Designing a minibinder against dihydroneopterin aldolase

The target, dihydroneopterin aldolase from Alphaproteobacteria: MSEQLVQLDLTDRAAVRTIRLSSISVRDIVVDADIGVHAHEIGQPQPLVISVTLEIDAPRADRIDETIDYNGIVALAEALGMERIGLIETFAQRLASECLDVVGVHSADVTVDKPQALGNGVASTRLVMTAGSSPFRA

The starting design, a 67-residue minibinder: MNERAVAQLASWIRLFLRAVEDGLEHLEELARTDEEQFERKSAKFRRWASEPTAHYARQIEALLAAS

In silico complex, binder last:
Amino acid sequence: MSEQLVQLDLTDRAAVRTIRLSSISVRDIVVDADIGVHAHEIGQPQPLVISVTLEIDAPRADRIDETIDYNGIVALAEALGMERIGLIETFAQRLASECLDVVGVHSADVTVDKPQALGNGVASTRLVMTAGSSPFRA
Amino acid sequence: MNERAVAQLASWIRLFLRAVEDGLEHLEELARTDEEQFERKSAKFRRWASEPTAHYARQIEALLAAS
């Protein structure tokens, strides 16, 4: 487990405090996606609503180059929506896997809602994928 | 120069270029098999690609200026 130290400039304290969890979220990305396994869905784009939370290395300074580029997350989700994908579970797995290829991302928590799947209620999938060791490198 | 920021930007650019390659391969197939879908999908692809391209160019400049 990786801990990142942030030292606060407090006039009457010499405390070192640690960040145990640092994450960034992009919520409610709407993608007009080529999704679904039924014949009436093929070739008929429909909205997916996607939310991504990434566990990251915390910024070491108040600078834009110390944080995750959430524009990149949106671009990846949109690119997947242009592909023919059958299951929302597959969509979520692909997006999470790609986010984990980014340096500094340690886990990816992805939710995909398919609001047009049901007449009442919203069909949804969620997964959390973590960076892990290969069994061959253990 | 911030090595973590450089490595991270490179990761995003690599992922973006992979998505561009996949999209172009799909468009090549459509150009052979479905002219109407090719026209619609190529317009969507162009709109999708333009913003990240400009964004990453600006990010590269920002990293170089911070040296």

The site combines a hydrophobic stretch, including target Ile73, Leu76, Ala79, Met82 and Val102, with many acidic residues, among them Asp65, Glu66, Asp69, Glu83, Glu98 and Asp101. The binder lays two helices across it. From the first, Trp12 rests against target Ile73, Leu76 and Val102; from the second, Trp48 lies against target Glu78, Ala79 and Met82.

Every structure and every effect on binding described here is predicted by computation, not measured. Each round makes a mutation in the best design so far and is compared with that design.

1. Leu15Ile leaves the ranking about where it was. On the binder's first helix, leucine touches target Leu76, Glu98 and Asp101; isoleucine keeps Leu76 and Asp101 and trades Glu98 for Val102. These similarly sized hydrophobic side chains seem to fill the space about equally well, and leucine stays.

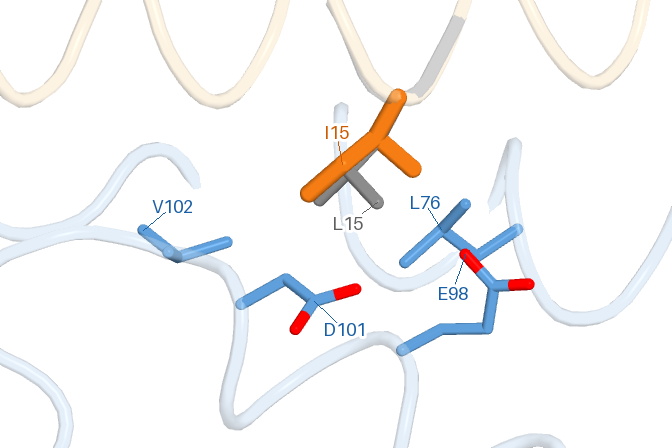
Leu15Ile, with the old side chain in gray, the new one in orange, and target Leu76, Glu98, Asp101 and Val102 in blue. Here and below, any dashes link polar atoms that lie close in one sampled model; the discussion ignores those that don't recur across predictions.

2. Ala19Val makes little difference to predicted binding and is not kept. This first-helix alanine only grazes target Ala79. Valine also reaches target Leu76, but just as lightly, while a few contacts elsewhere drop away. The extra bulk apparently adds little useful packing.

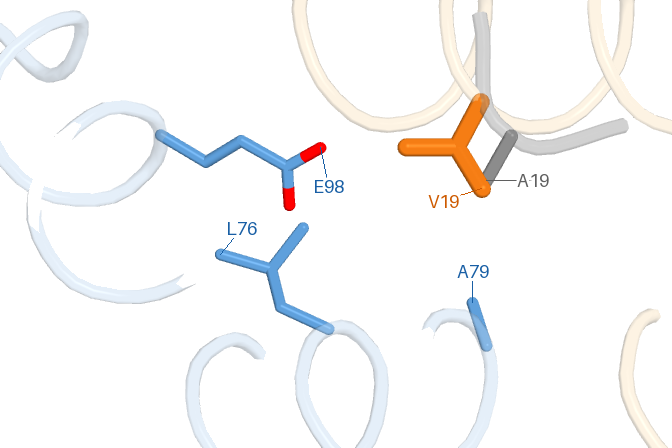
Ala19Val beside target Leu76, Ala79 and Glu98.

3. Phe45Gln is a far poorer predicted binder. Phenylalanine, on the second helix, makes only glancing contact with target Met82, yet with glutamine the binder can no longer be placed on the target with confidence. So small a contact hardly explains the loss; the ring may instead support the binder's own fold. Phe45 stays.

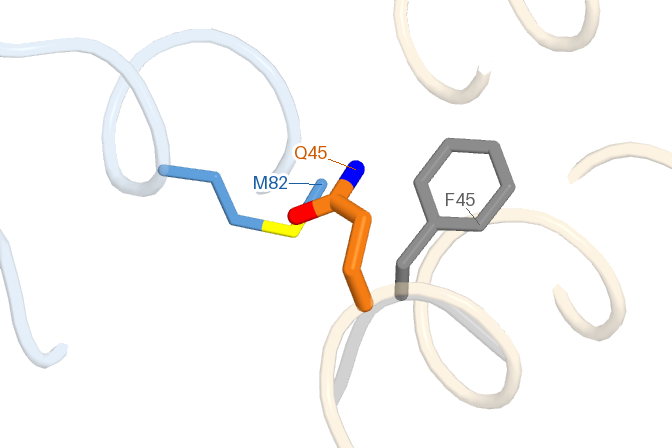
Phe45Gln near target Met82, with the variant laid onto the earlier design's pose.

4. Ser11Ile ranks much lower and is dropped. Serine, on the first helix, sits against target Val102 and hydrogen-bonds to the backbone of Val103. The variant has no reliable modelled position, so its contacts are unknown. Isoleucine lacks the hydroxyl, and its branched side chain may be too large for such a close approach.

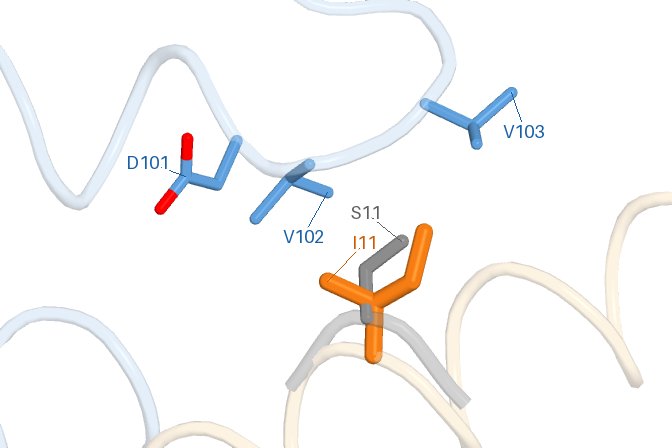
Ser11Ile with target Asp101, Val102 and Val103.

5. Asp22Arg is computed to be favorable. Aspartate on the first helix puts a negative charge near target Glu83, whereas arginine forms salt bridges with target Glu83 and Glu98. Binder Gln8 also gains contact with target Val102. Turning repulsion into attraction plausibly outweighs the new proximity to the target's positive Arg94, and this becomes the best design so far.

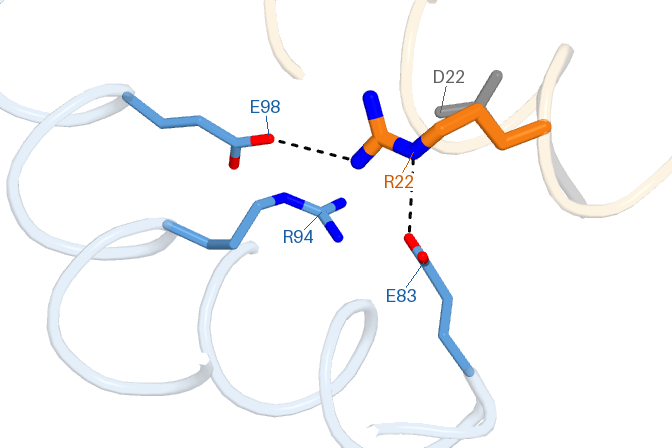
Asp22Arg among target Glu83, Arg94 and Glu98.

6. Phe45Ala is computed to be strongly unfavorable, so phenylalanine remains. Alanine brushes target Met82 much as the ring does. Binder Gln8 loses target Val102, but binder Lys41 and Lys44 gain polar contacts, so the interface offers no clear explanation. Together with the glutamine result, this suggests that the binder needs a large hydrophobic residue here to hold its shape.

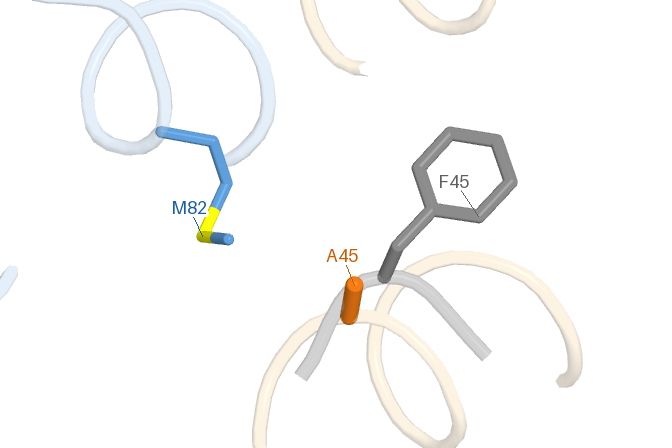
Phe45Ala next to target Met82.

7. Pro52Gln is a far better predicted binder and is carried forward. Proline, in the second helix, rests on target Ala75; glutamine keeps that contact and adds a hydrogen bond to target Asn71. Elsewhere, binder Gln37 and Arg40 now reach target Gly43, and binder Arg4 bonds to the backbone of target Ala58. Proline disrupts helical hydrogen bonding, so the gain could come from a more regular helix, the new polar contact, or both.

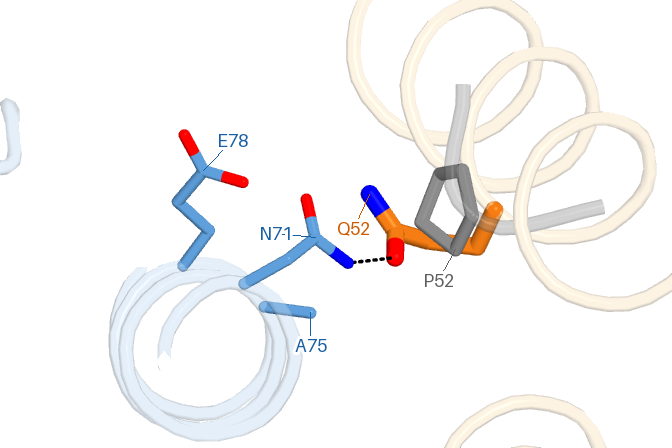
Pro52Gln with target Asn71, Ala75 and Glu78.

8. Gly23Leu ranks higher, giving a new best design so far. Glycine on the first helix has no consistent contact with the target. Leucine settles against target Ala79, Met82 and Glu83, and binder His26 now meets Glu83 as well. The likely benefit is covering hydrophobic surface that glycine cannot reach, perhaps helped by leucine's greater preference for helices.

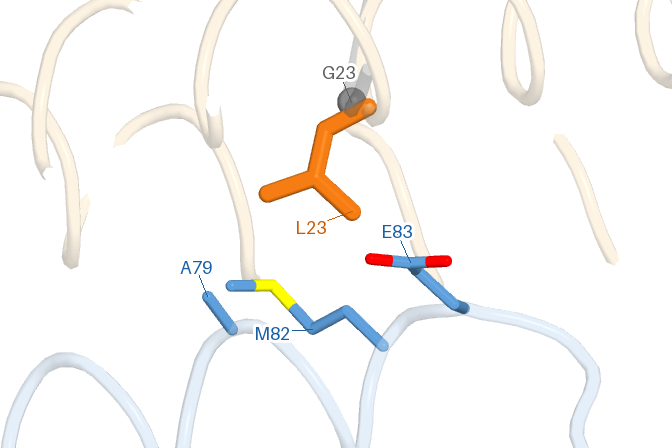
Gly23Leu beside target Ala79, Met82 and Glu83.

9. Gln8Arg is computed to be roughly neutral. Glutamine, early in the first helix, touches target Ile68 and Val102 and hydrogen-bonds to the backbone of Val103. Arginine keeps Val102 but bonds to the backbone of target Asp65 and Thr67 instead. One set of contacts seems to offset the other, and Gln8 is retained.

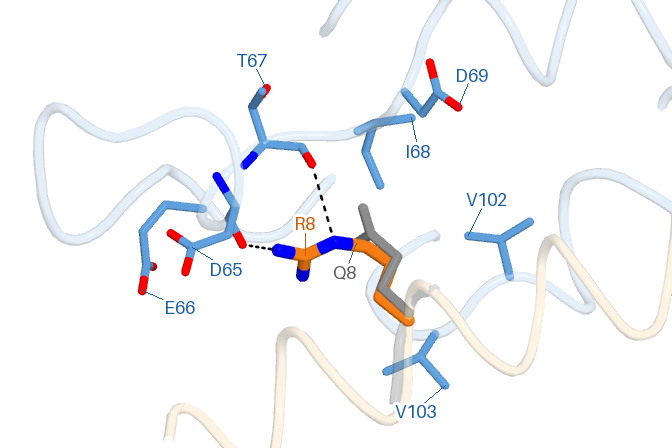
Gln8Arg with target Asp65, Thr67, Ile68, Val102 and Val103.

10. With Trp48Val, the design ranks far lower. Tryptophan on the second helix spreads over target Glu78, Ala79 and Met82 and hydrogen-bonds to the backbone of Ala75. Valine reaches only Met82, and the links from binder Lys44 to target Asp32 (a salt bridge) and from binder Gln52 to target Asn71 also go. The broad ring appears to seat this whole helix, and it stays.

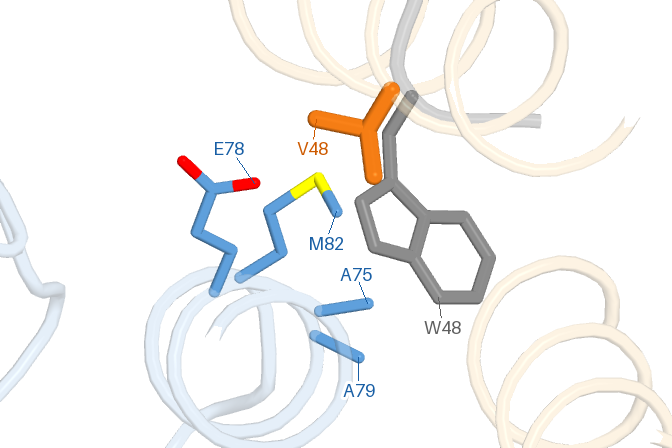
Trp48Val against target Ala75, Glu78, Ala79 and Met82.

11. Leu15Ile, now made in the improved design, again ranks about level. Isoleucine keeps leucine's contacts with target Leu76 and Asp101 but not Glu98. Binder Arg18 picks up a salt bridge to that glutamate, while binder Trp12 loses touch with target Leu76. The changes seem to balance, so leucine remains.

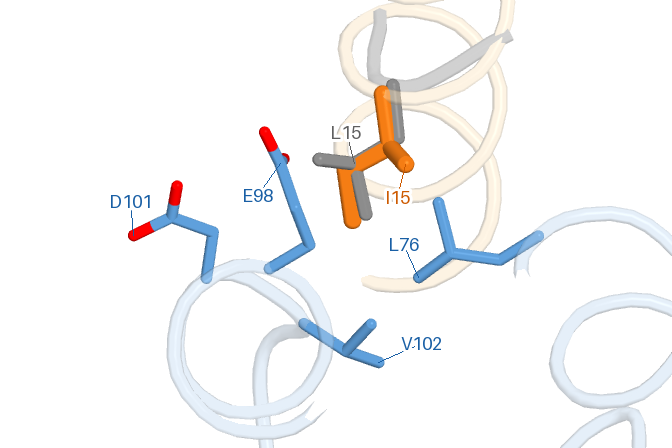
Leu15Ile near target Leu76, Glu98, Asp101 and Val102.

12. Leu15Tyr is a much poorer predicted binder and is discarded. Tyrosine still touches target Leu76 and Asp101, exchanges Glu98 for Val102, and adds a hydrogen bond to the Asp101 backbone. These contacts do not account for the drop, since isoleucine makes the same exchange harmlessly in round 1. A rigid aromatic ring may fit this space poorly.

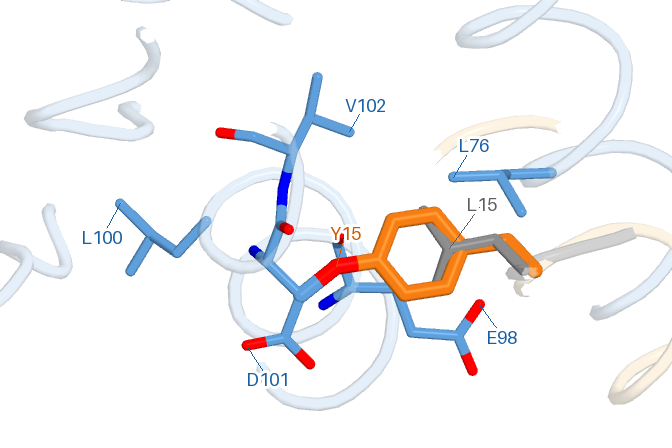
Leu15Tyr with target Leu76, Glu98, Leu100, Asp101 and Val102.

13. Gln52His brings no clear change in predicted binding, and glutamine is kept. Both side chains lie against target Ala75, but histidine hydrogen-bonds to target Glu78 in place of Asn71. That particular partner therefore looks dispensable: the gain in round 7 may reflect removing proline or having a polar contact of either kind.

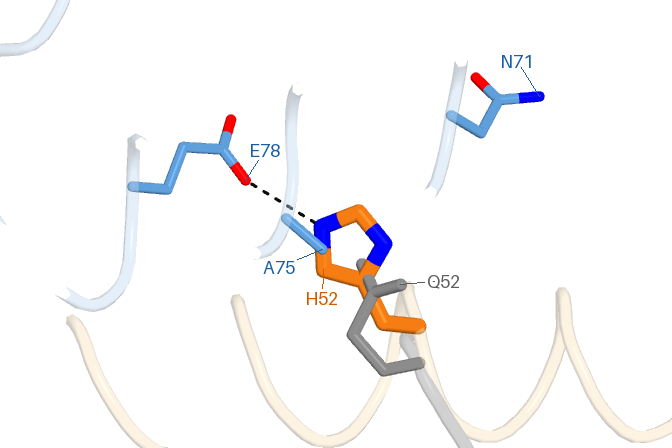
Gln52His beside target Asn71, Ala75 and Glu78.

14. Ala19Pro is computed to be highly unfavorable. Proline makes fuller contact with target Ala79 than alanine does, but binder Asn2, Arg4 and Ala7 lose contacts with target Arg60, Ala58 and Val103, respectively. Since valine is tolerated here, size is an unlikely cause; proline probably distorts the first helix and shifts its beginning. Alanine stays.

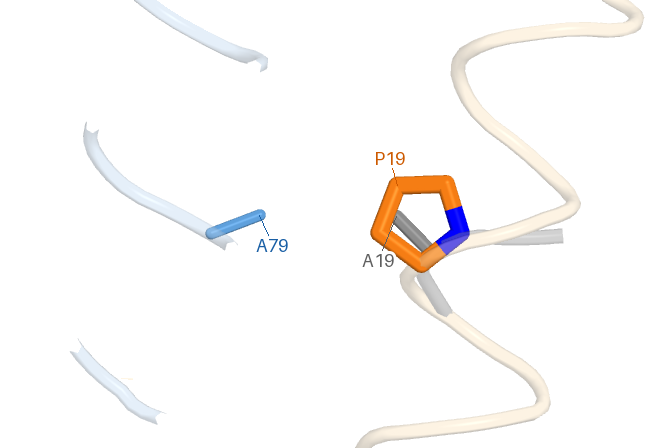
Ala19Pro next to target Ala79.

15. Gln8Met ranks alongside the best design so far and is not adopted. Methionine holds on to target Ile68 but gives up glutamine's contact with Val102 and its hydrogen bond to the Val103 backbone. Binder Asn2 and Arg4 lose hydrogen bonds too, which suggests that these polar contacts contribute little on their own.

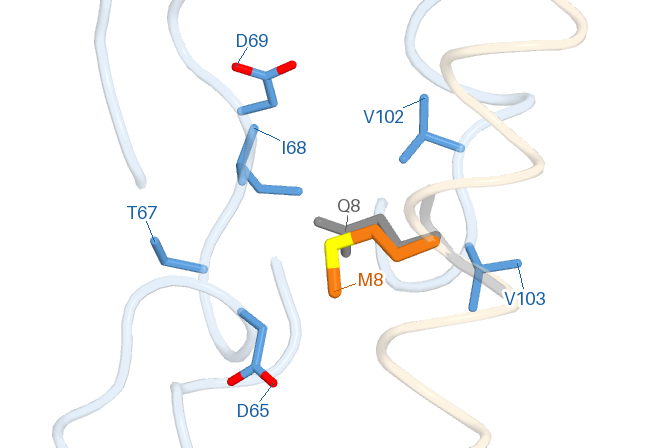
Gln8Met with target Asp65, Thr67, Ile68, Val102 and Val103.

16. Gln8Leu is about as good a predicted binder as the glutamine version, which remains in place. Leucine leaves target Ile68 and Val102 and leans on Glu66 and Val103 without a hydrogen bond, while binder Trp12 takes up contact with Ile68. Position 8 seems able to accommodate polar, charged and hydrophobic side chains in different ways.

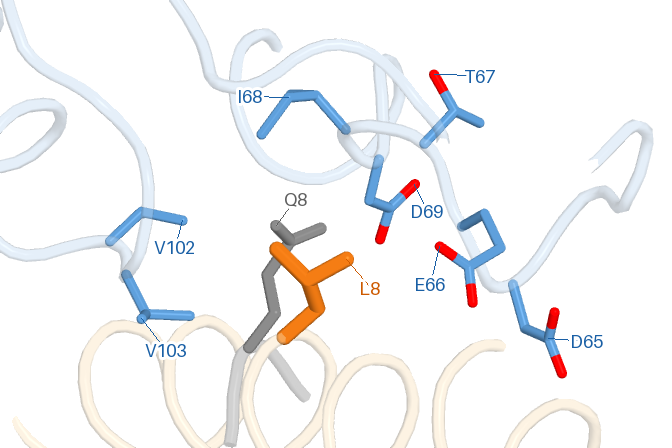
Gln8Leu among target Glu66, Ile68, Val102 and Val103.

17. Asn2Asp leaves the ranking essentially unchanged. In the binder's opening loop, asparagine hydrogen-bonds to target Arg60, Asp65 and Glu66. Aspartate loses those bonds and brings its negative charge near the two acids. The contacts alone would suggest a penalty; perhaps a mobile, solvent-exposed chain end softens it. Asn2 is kept.

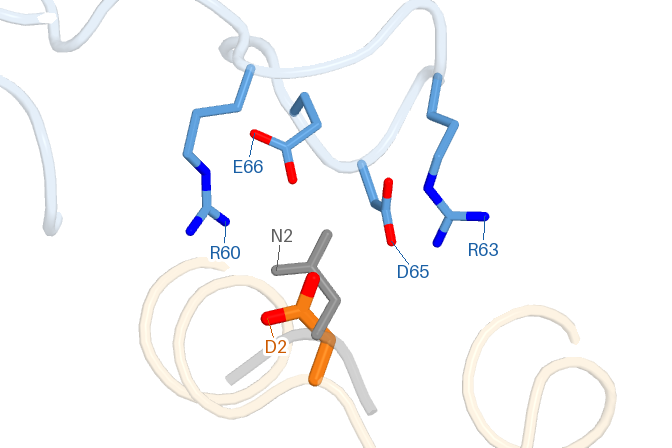
Asn2Asp near target Arg60, Arg63, Asp65 and Glu66.

18. Leu15Arg is computed to be about neutral, and leucine stays. Arginine preserves the packing against target Leu76 and Asp101 and forms salt bridges with Glu98 and Asp101, while binder Asn2, Arg4 and Gln8 lose contacts. Its flexible chain seems to stand in for leucine, but the cost of partly burying a charge may cancel the added attraction.

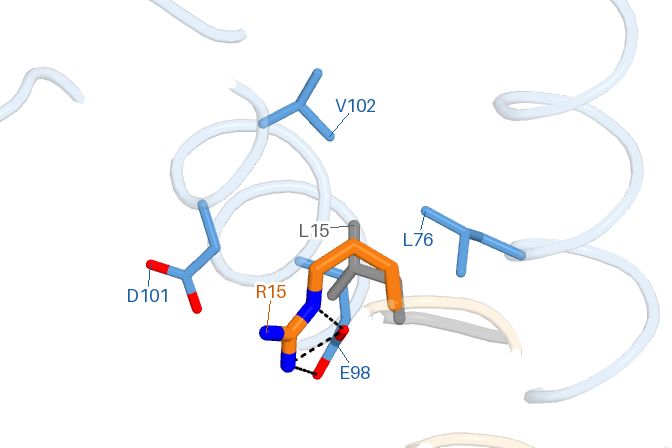
Leu15Arg with target Leu76, Glu98, Asp101 and Val102.

The best design overall comes from round 8 and carries Asp22Arg, Gly23Leu and Pro52Gln. It is a far better predicted binder than the start, and its interface is modelled with confidence.

Its sequence: MNERAVAQLASWIRLFLRAVERLLEHLEELARTDEEQFERKSAKFRRWASEQTAHYARQIEALLAAS

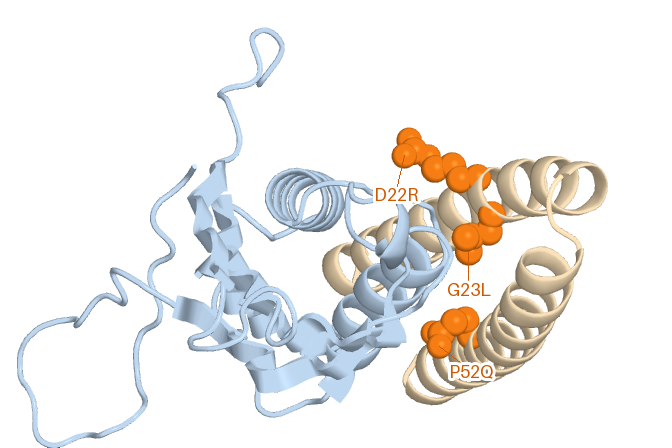
The whole final complex, with the target in pale blue, the binder in pale orange, and side chains that differ from the start as orange spheres.

Against this target, the predictions favor two regular helices that cover the hydrophobic stretch. Binder position 48 calls for a broad side chain such as tryptophan over target Glu78, Ala79 and Met82, and leucine at binder position 23 extends that coverage. Binder Trp12 also sits centrally, though no round tests it. Position 15 accepts leucine, isoleucine or arginine against target Leu76, and position 11 favors small, polar serine over isoleucine beside the target backbone. Binder Phe45 is worth preserving despite its scant contact, probably for the fold.

Around that core, the predictions favor arginine over aspartate at binder position 22, near target Glu83. Its salt bridges do not persist in the final model, so removing the negative charge may matter as much as adding a positive one. At binder position 52, glutamine or histidine can touch target Ala75 and hydrogen-bond nearby. Binder positions 2 and 8 tolerate the changes tried, without benefit.

The choices to avoid in the binder, going by these predictions, are proline at helical positions 19 and 52, an acid at 22, a bulky branched residue at 11, tyrosine at 15, and replacing the large rings at 45 and 48 with smaller side chains.